The target was a PRD domain-containing protein from Bacteroidota.

Target sequence: MKTASVKELKDELKYKDEKELINIVLRLSRFKKENKELLTYLLFEAHHEDDYVESVKAKLDEQFLSVNTRNIYYAKKGIRKILKEAKKFIRYSGNKETEVAILIHFCKLLQDFQPYYSQSKVLRDICTRQIVLIKVRISTLHEDLQYDFEQELNMIDY

Starting minibinder sequence: GINKIQVLREILAFLEDLLKNKNLSKDLTKAAKKIMKMVKKVLKAYDDGKTVKELSKEIADVFKAFEDFMDELGTAIDNQPPIDDN

Folding the sequences together gives this model.
Amino acid sequence: MKTASVKELKDELKYKDEKELINIVLRLSRFKKENKELLTYLLFEAHHEDDYVESVKAKLDEQFLSVNTRNIYYAKKGIRKILKEAKKFIRYSGNKETEVAILIHFCKLLQDFQPYYSQSKVLRDICTRQIVLIKVRISTLHEDLQYDFEQELNMIDY
Amino acid sequence: GINKIQVLREILAFLEDLLKNKNLSKDLTKAAKKIMKMVKKVLKAYDDGKTVKELSKEIADVFKAFEDFMDELGTAIDNQPPIDDN
Repeated sequence: MKTASVKELKDELKYKDEKELINIVLRLSRFKKENKELLTYLLFEAHHEDDYVESVKAKLDEQFLSVNTRNIYYAKKGIRKILKEAKKFIRYSGNKETEVAILIHFCKLLQDFQPYYSQSKVLRDICTRQIVLIKVRISTLHEDLQYDFEQELNMIDY
Repeated sequence: GINKIQVLREILAFLEDLLKNKNLSKDLTKAAKKIMKMVKKVLKAYDDGKTVKELSKEIADVFKAFEDFMDELGTAIDNQPPIDDN
């Protein structure tokens, strides 16, 4: 089965009326959980970005408390899953400031995830990788935002 | 502000360590080495007297490549069996 190009899809969508477009969007939202989540962000969260950031941070807080700590293997698996979800929520927004804020919060939670953080090079490497990426993202922000995020980054980049 | 030259040095150090301590796929190894070459070229130009402003395009190219690499690295790690701590 071949798929149409983005240009072909756009050209076809232009000829749909409003009711047809709503039905197509709703069918996409039911097809996959991530489609429903992205649509929810676009319709209800995008104009309240600070609230979105706080809700994602709260979700990360919850997820860290729920990590299976039976042994280091399960703890590492749980942390990787949390990071994957954080990146998903970041991707829905596409906002660089949101990415920095969420990843800094993730790193704070990971460093406080003791004793596993201190015992596992894998967990420390996960944190190090995010910190370098955070620095790259901060460098492209407006100067006022860079200063604020640098203060937060200094708390975790030791 | 963020010192972009220092970030390039940190990227280089991270990739050097990664290549020593990880069994990466052939594609990821190639991508990491390409980024390292890009970083070394920019750092040499800076050491030879070029400014950050003059190097802005090259720095942006490195940052974009590194971001793409980190996304691919994260996906590859998620798909691997757990590795015991070394």

All structures and binding effects described here were computed, not measured.

## Mutant 1

E10Y+I77V left predicted binding essentially unchanged. Binder E10 had formed a salt bridge with target K135; tyrosine kept the packing but lost the charge pair. V77 only grazed target R80 and R129. New packing by binder V7, F14 and F63 may have offset the lost bridge. The starting design remained the incumbent.

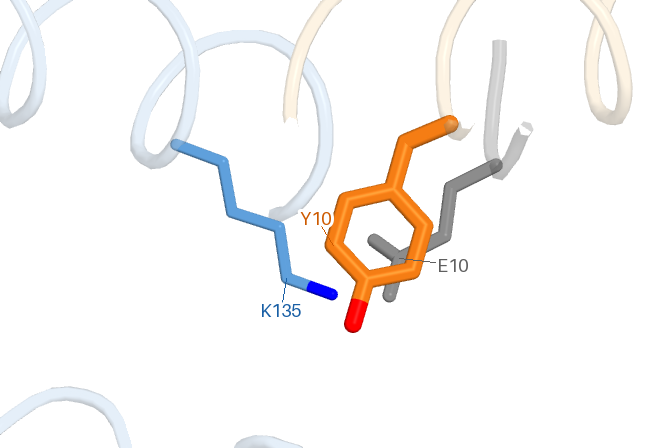
E10Y beside target K135, with the old side chain gray, the new one orange and target residues blue. Here and below, any dashes link polar atoms that lie close in one sampled model; the text counts only contacts that most of the models share.

## Mutant 2

E67K+M70L was predicted to weaken binding. The binder's salt bridge from E67 to target R137 gave way to two neighboring positive charges, while L70 gained packing against target R129. Repulsion was the likely cause, although neither substitution was tested alone. Both were discarded.

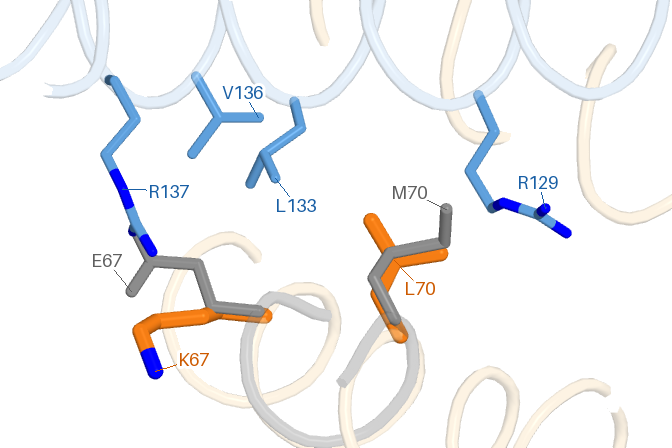
E67K+M70L with target R129, L133, V136 and R137.

## Mutant 3

With K22L+D47A, predicted affinity held steady. Neither binder position, one in a loop and one in helix 2, made lasting contact with the target before or after. The incumbent stayed.

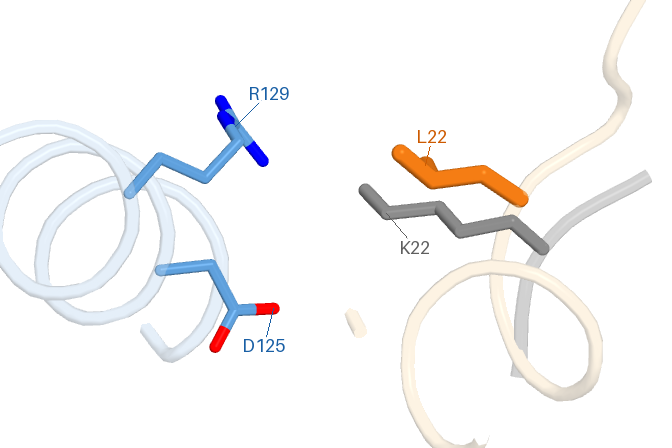
K22L with target D125 and R129.

## Mutant 4

Predicted binding was stronger with I2M+I11V. In the binder's N-terminal loop, I2 had rested against target I138 and E150, with a backbone hydrogen bond to E150. The longer, flexible methionine kept these contacts, reached target K135 and S139, and added a backbone hydrogen bond to Q146.

In helix 1, the smaller V11 only brushed target V132 and V136, but binder F14 and V7, respectively, gained packing on them. Either substitution could have contributed, and this mutant became the incumbent.

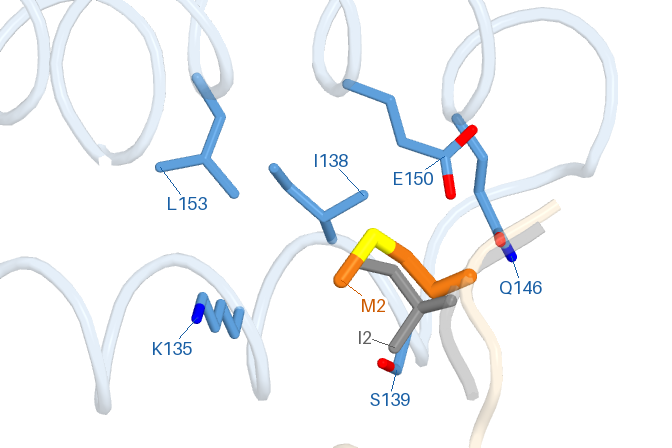
I2M among target K135, I138, S139, Q146, E150 and L153.

## Mutant 5

D68K+D84G made little difference to predicted binding. Binder position 68, in helix 3, had no stable target partner with either charge, and G84 in the C-terminal tail gained only a glancing contact with target V122. Neither was kept.

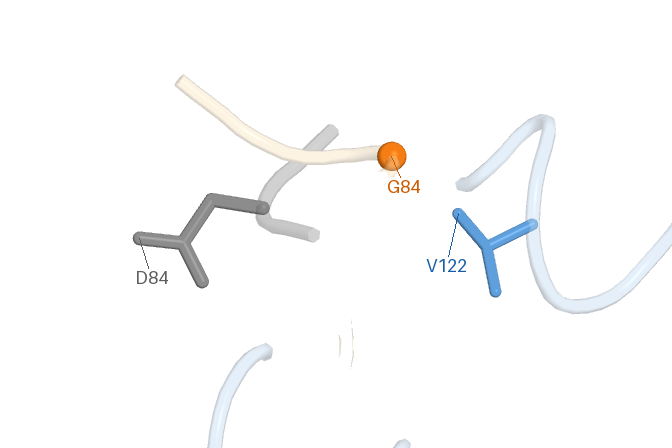
D84G near target V122, with the old binder overlaid on the new pose.

## Mutant 6

Predicted affinity was about the same for F14Y+D27K. In binder helix 1, tyrosine preserved the aromatic packing against target R129 and V132 and added T128, while K27 stayed out of contact. Elsewhere, packing on target S139 and R137 was lost, perhaps cancelling any gain. The incumbent stood.

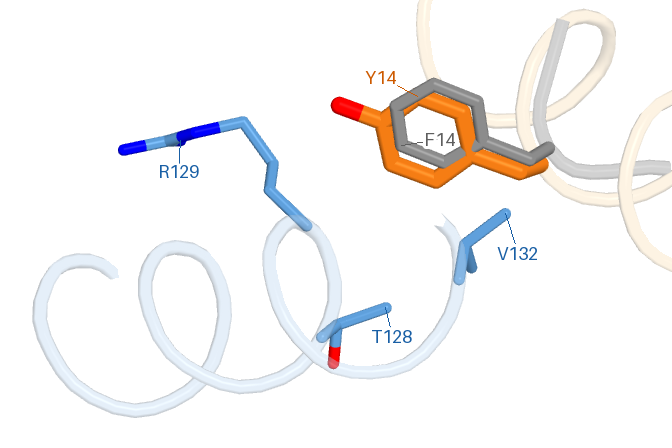
F14Y with target T128, R129 and V132.

## Mutant 7

M2K+D85E was predicted neither to improve nor to impair binding. K2 lost all of methionine's contacts, and E85 in the binder's tail lost aspartate's salt bridge to target K76 and hydrogen bonds to S120 and V122. Binder N3 gained a hydrogen bond to target E150, but the contacts did not explain why such losses were tolerated. The pair was set aside.

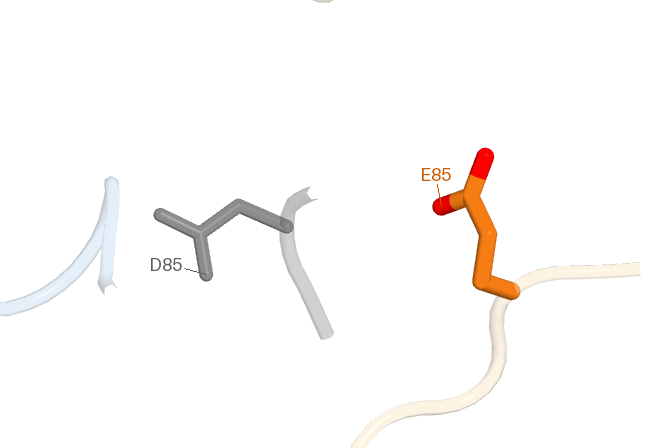
D85E, with the old binder overlaid on the new pose and no target residue near enough to draw.

## Mutant 8

Predicted affinity fell sharply with M2W+D85L. Binder W2 reached target L153 but lost the S139 contact and the backbone hydrogen bonds to Q146 and E150. Nonpolar L85 kept none of aspartate's contacts, and the binder shifted on the target. Since mutant 7 had tolerated lost contacts at both positions, the bulky indole may have displaced the binder. The mutant was rejected.

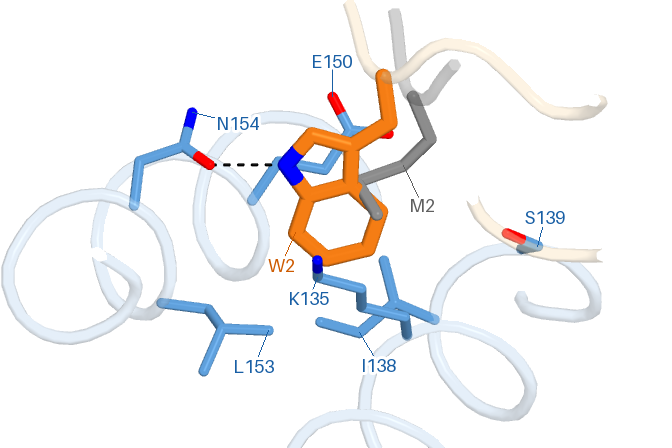
M2W with target K135, I138, S139, E150, L153 and N154, the old binder overlaid on the new pose.

## Mutant 9

M2D+K4E was predicted to diminish binding. The contacts of binder M2 vanished, as did K4's packing against target S139. Unlike mutant 7, this pair made the N-terminal region more negative, plausibly a poor match for target E150. It was not carried forward.

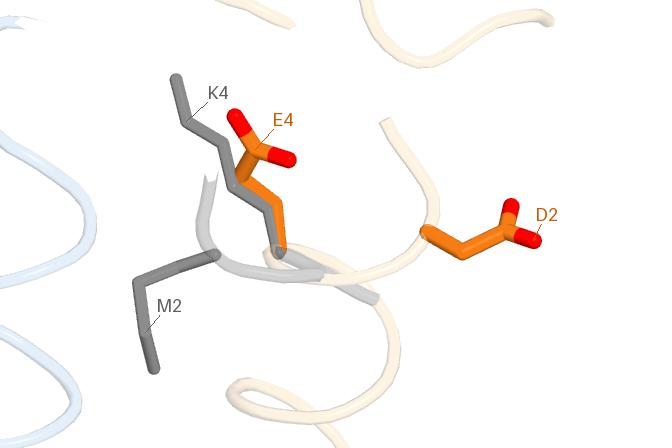
M2D+K4E, with the old binder overlaid on the new pose and no target residue within drawing range.

## Mutant 10

K22Y+M70D was predicted to boost binding. In binder helix 3, M70 had lain against target R129 and L133; aspartate instead formed salt bridges with K87 and R129, complementing this basic patch. Binder loop residue K22 had scarcely reached target D125, whereas tyrosine packed against it and formed a hydrogen bond.

Binder D17 also gained a salt bridge to target K121, albeit near the like-charged D125. Together, the polar gains apparently outweighed packing lost by binder F14, F63 and F66. This mutant replaced the incumbent.

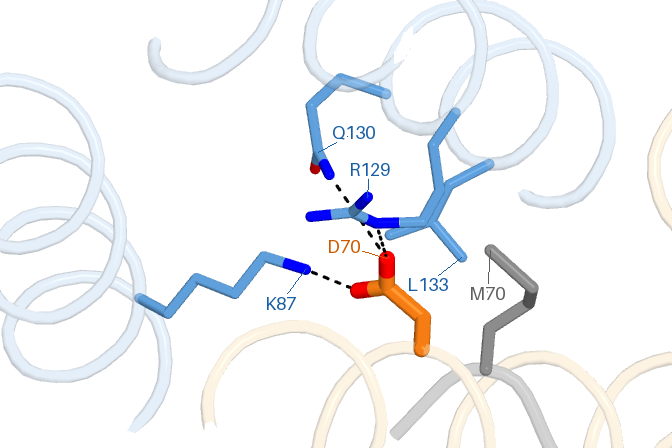
M70D with target K87, R129, Q130 and L133.

## Mutant 11

Predicted binding was far weaker with V7W+F66I. In binder helix 1, V7 had fitted against target K135 and V136. Tryptophan extended to I138, E150 and L153, the pose moved, and binder M2 lost much of its packing, suggesting competition for the same space. Binder I66 exchanged target V132 and L133 for V136. Both substitutions were dropped.

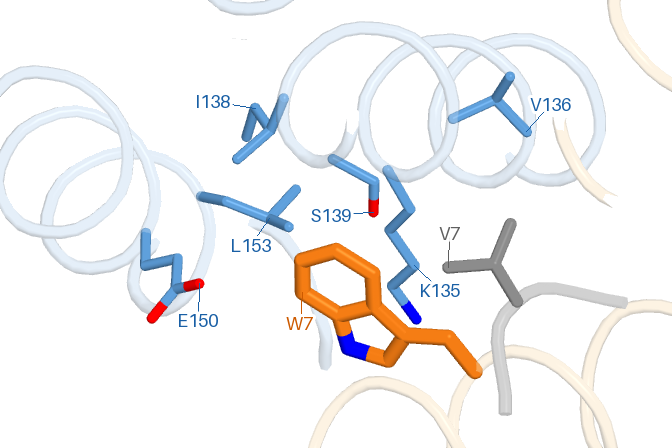
V7W among target K135, V136, I138, S139, E150 and L153.

## Mutant 12

F63M+I77L was predicted to impair binding. In binder helix 3, M63 still met target V136, and position 77 traded packing on target R80 for a backbone hydrogen bond. These modest changes offered no clear explanation. The incumbent was retained.

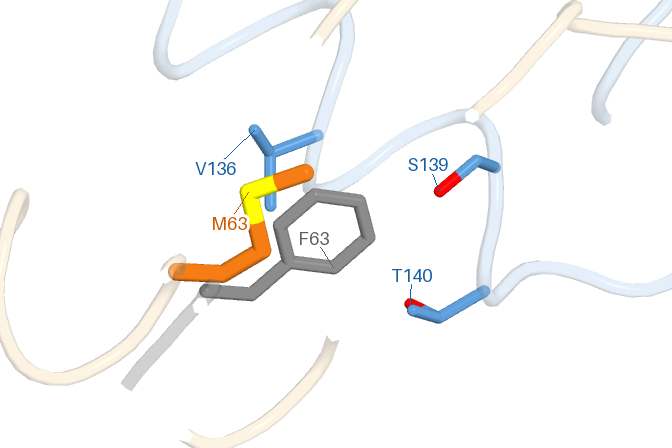
F63M with target V136, S139 and T140.

## Mutant 13

Predicted affinity rose with F66Y+E67L. Both binder helix 3 positions exchanged contact with target L133 for V136. Y66 still touched target V132, and L67 still packed against R137 despite losing the salt bridge. Binder F63 gained target S139 and T140, and binder F14 regained V132. Better nonpolar coverage around V136 probably repaid the lost charge pair, and the mutant became the incumbent.

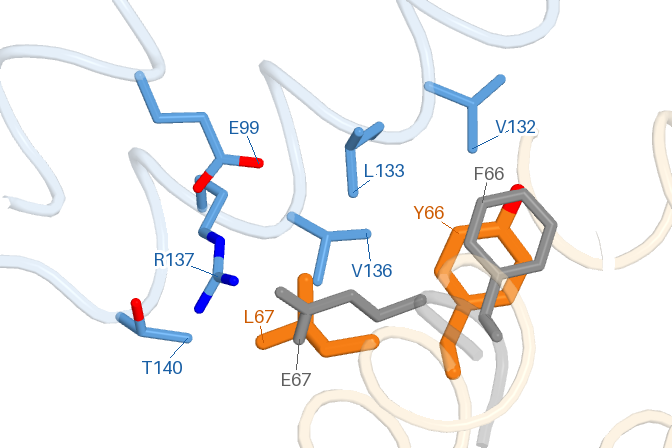
F66Y+E67L with target E99, V132, L133, V136, R137 and T140.

## Mutant 14

E16Q+D17N had no appreciable effect on predicted binding. In binder helix 1, position 16 remained out of contact. Neutralizing D17 removed both its salt bridge to target K121 and its repulsion from target D125, effects that may have cancelled. Neither substitution was adopted.

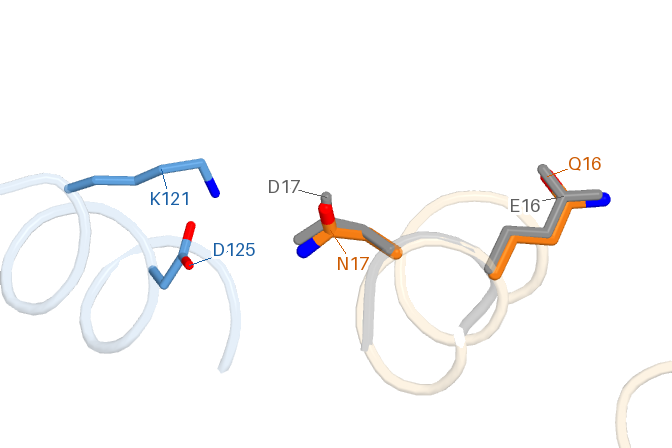
E16Q+D17N with target K121 and D125.

## Mutant 15

Y66W+L73Y left predicted affinity roughly level. In binder helix 3, the larger W66 kept target V132 and V136 and added R129, while Y73 lost leucine's faint contact with R129. Gains elsewhere came with lost packing by binder V7, F14 and F63, suggesting an even trade. The incumbent stayed.

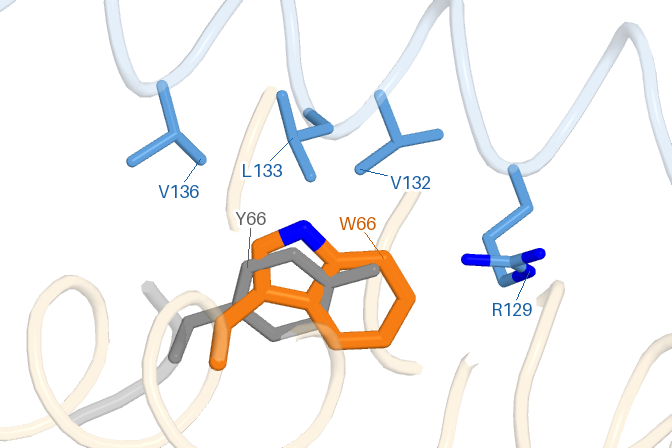
Y66W with target R129, V132, L133 and V136.

## The final design and the target's preferences

Mutant 13 was the best overall. It carried I2M+I11V+K22Y+F66Y+E67L+M70D, and its predicted binding was far stronger than the starting design's.

Final sequence: GMNKIQVLREVLAFLEDLLKNYNLSKDLTKAAKKIMKMVKKVLKAYDDGKTVKELSKEIADVFKAYLDFDDELGTAIDNQPPIDDN

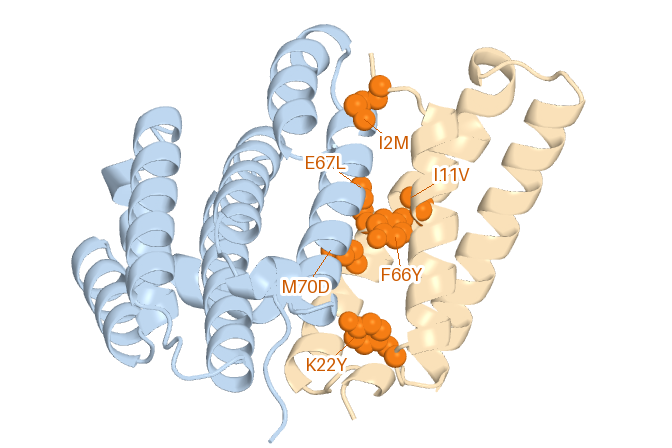
The final complex, with the target pale blue, the binder pale orange and side chains that differ from the start shown as orange spheres.

The predictions favored nonpolar coverage of target V132 and V136, supplied by aromatic binder residues at 14, 63 and 66, leucine at 67 and a compact valine at 7. Around this core, they favored aspartate at 70 for target K87 and R129, tyrosine at 22 for target D125, and flexible methionine at 2 near target I138 and E150, although lysine was tolerated there.

They argued against tryptophan at binder position 2 or 7, added negative charge at 2 and 4, and a positive charge at 67 facing target R137. Because every substitution came in a pair, these preferences for individual positions remained inferences.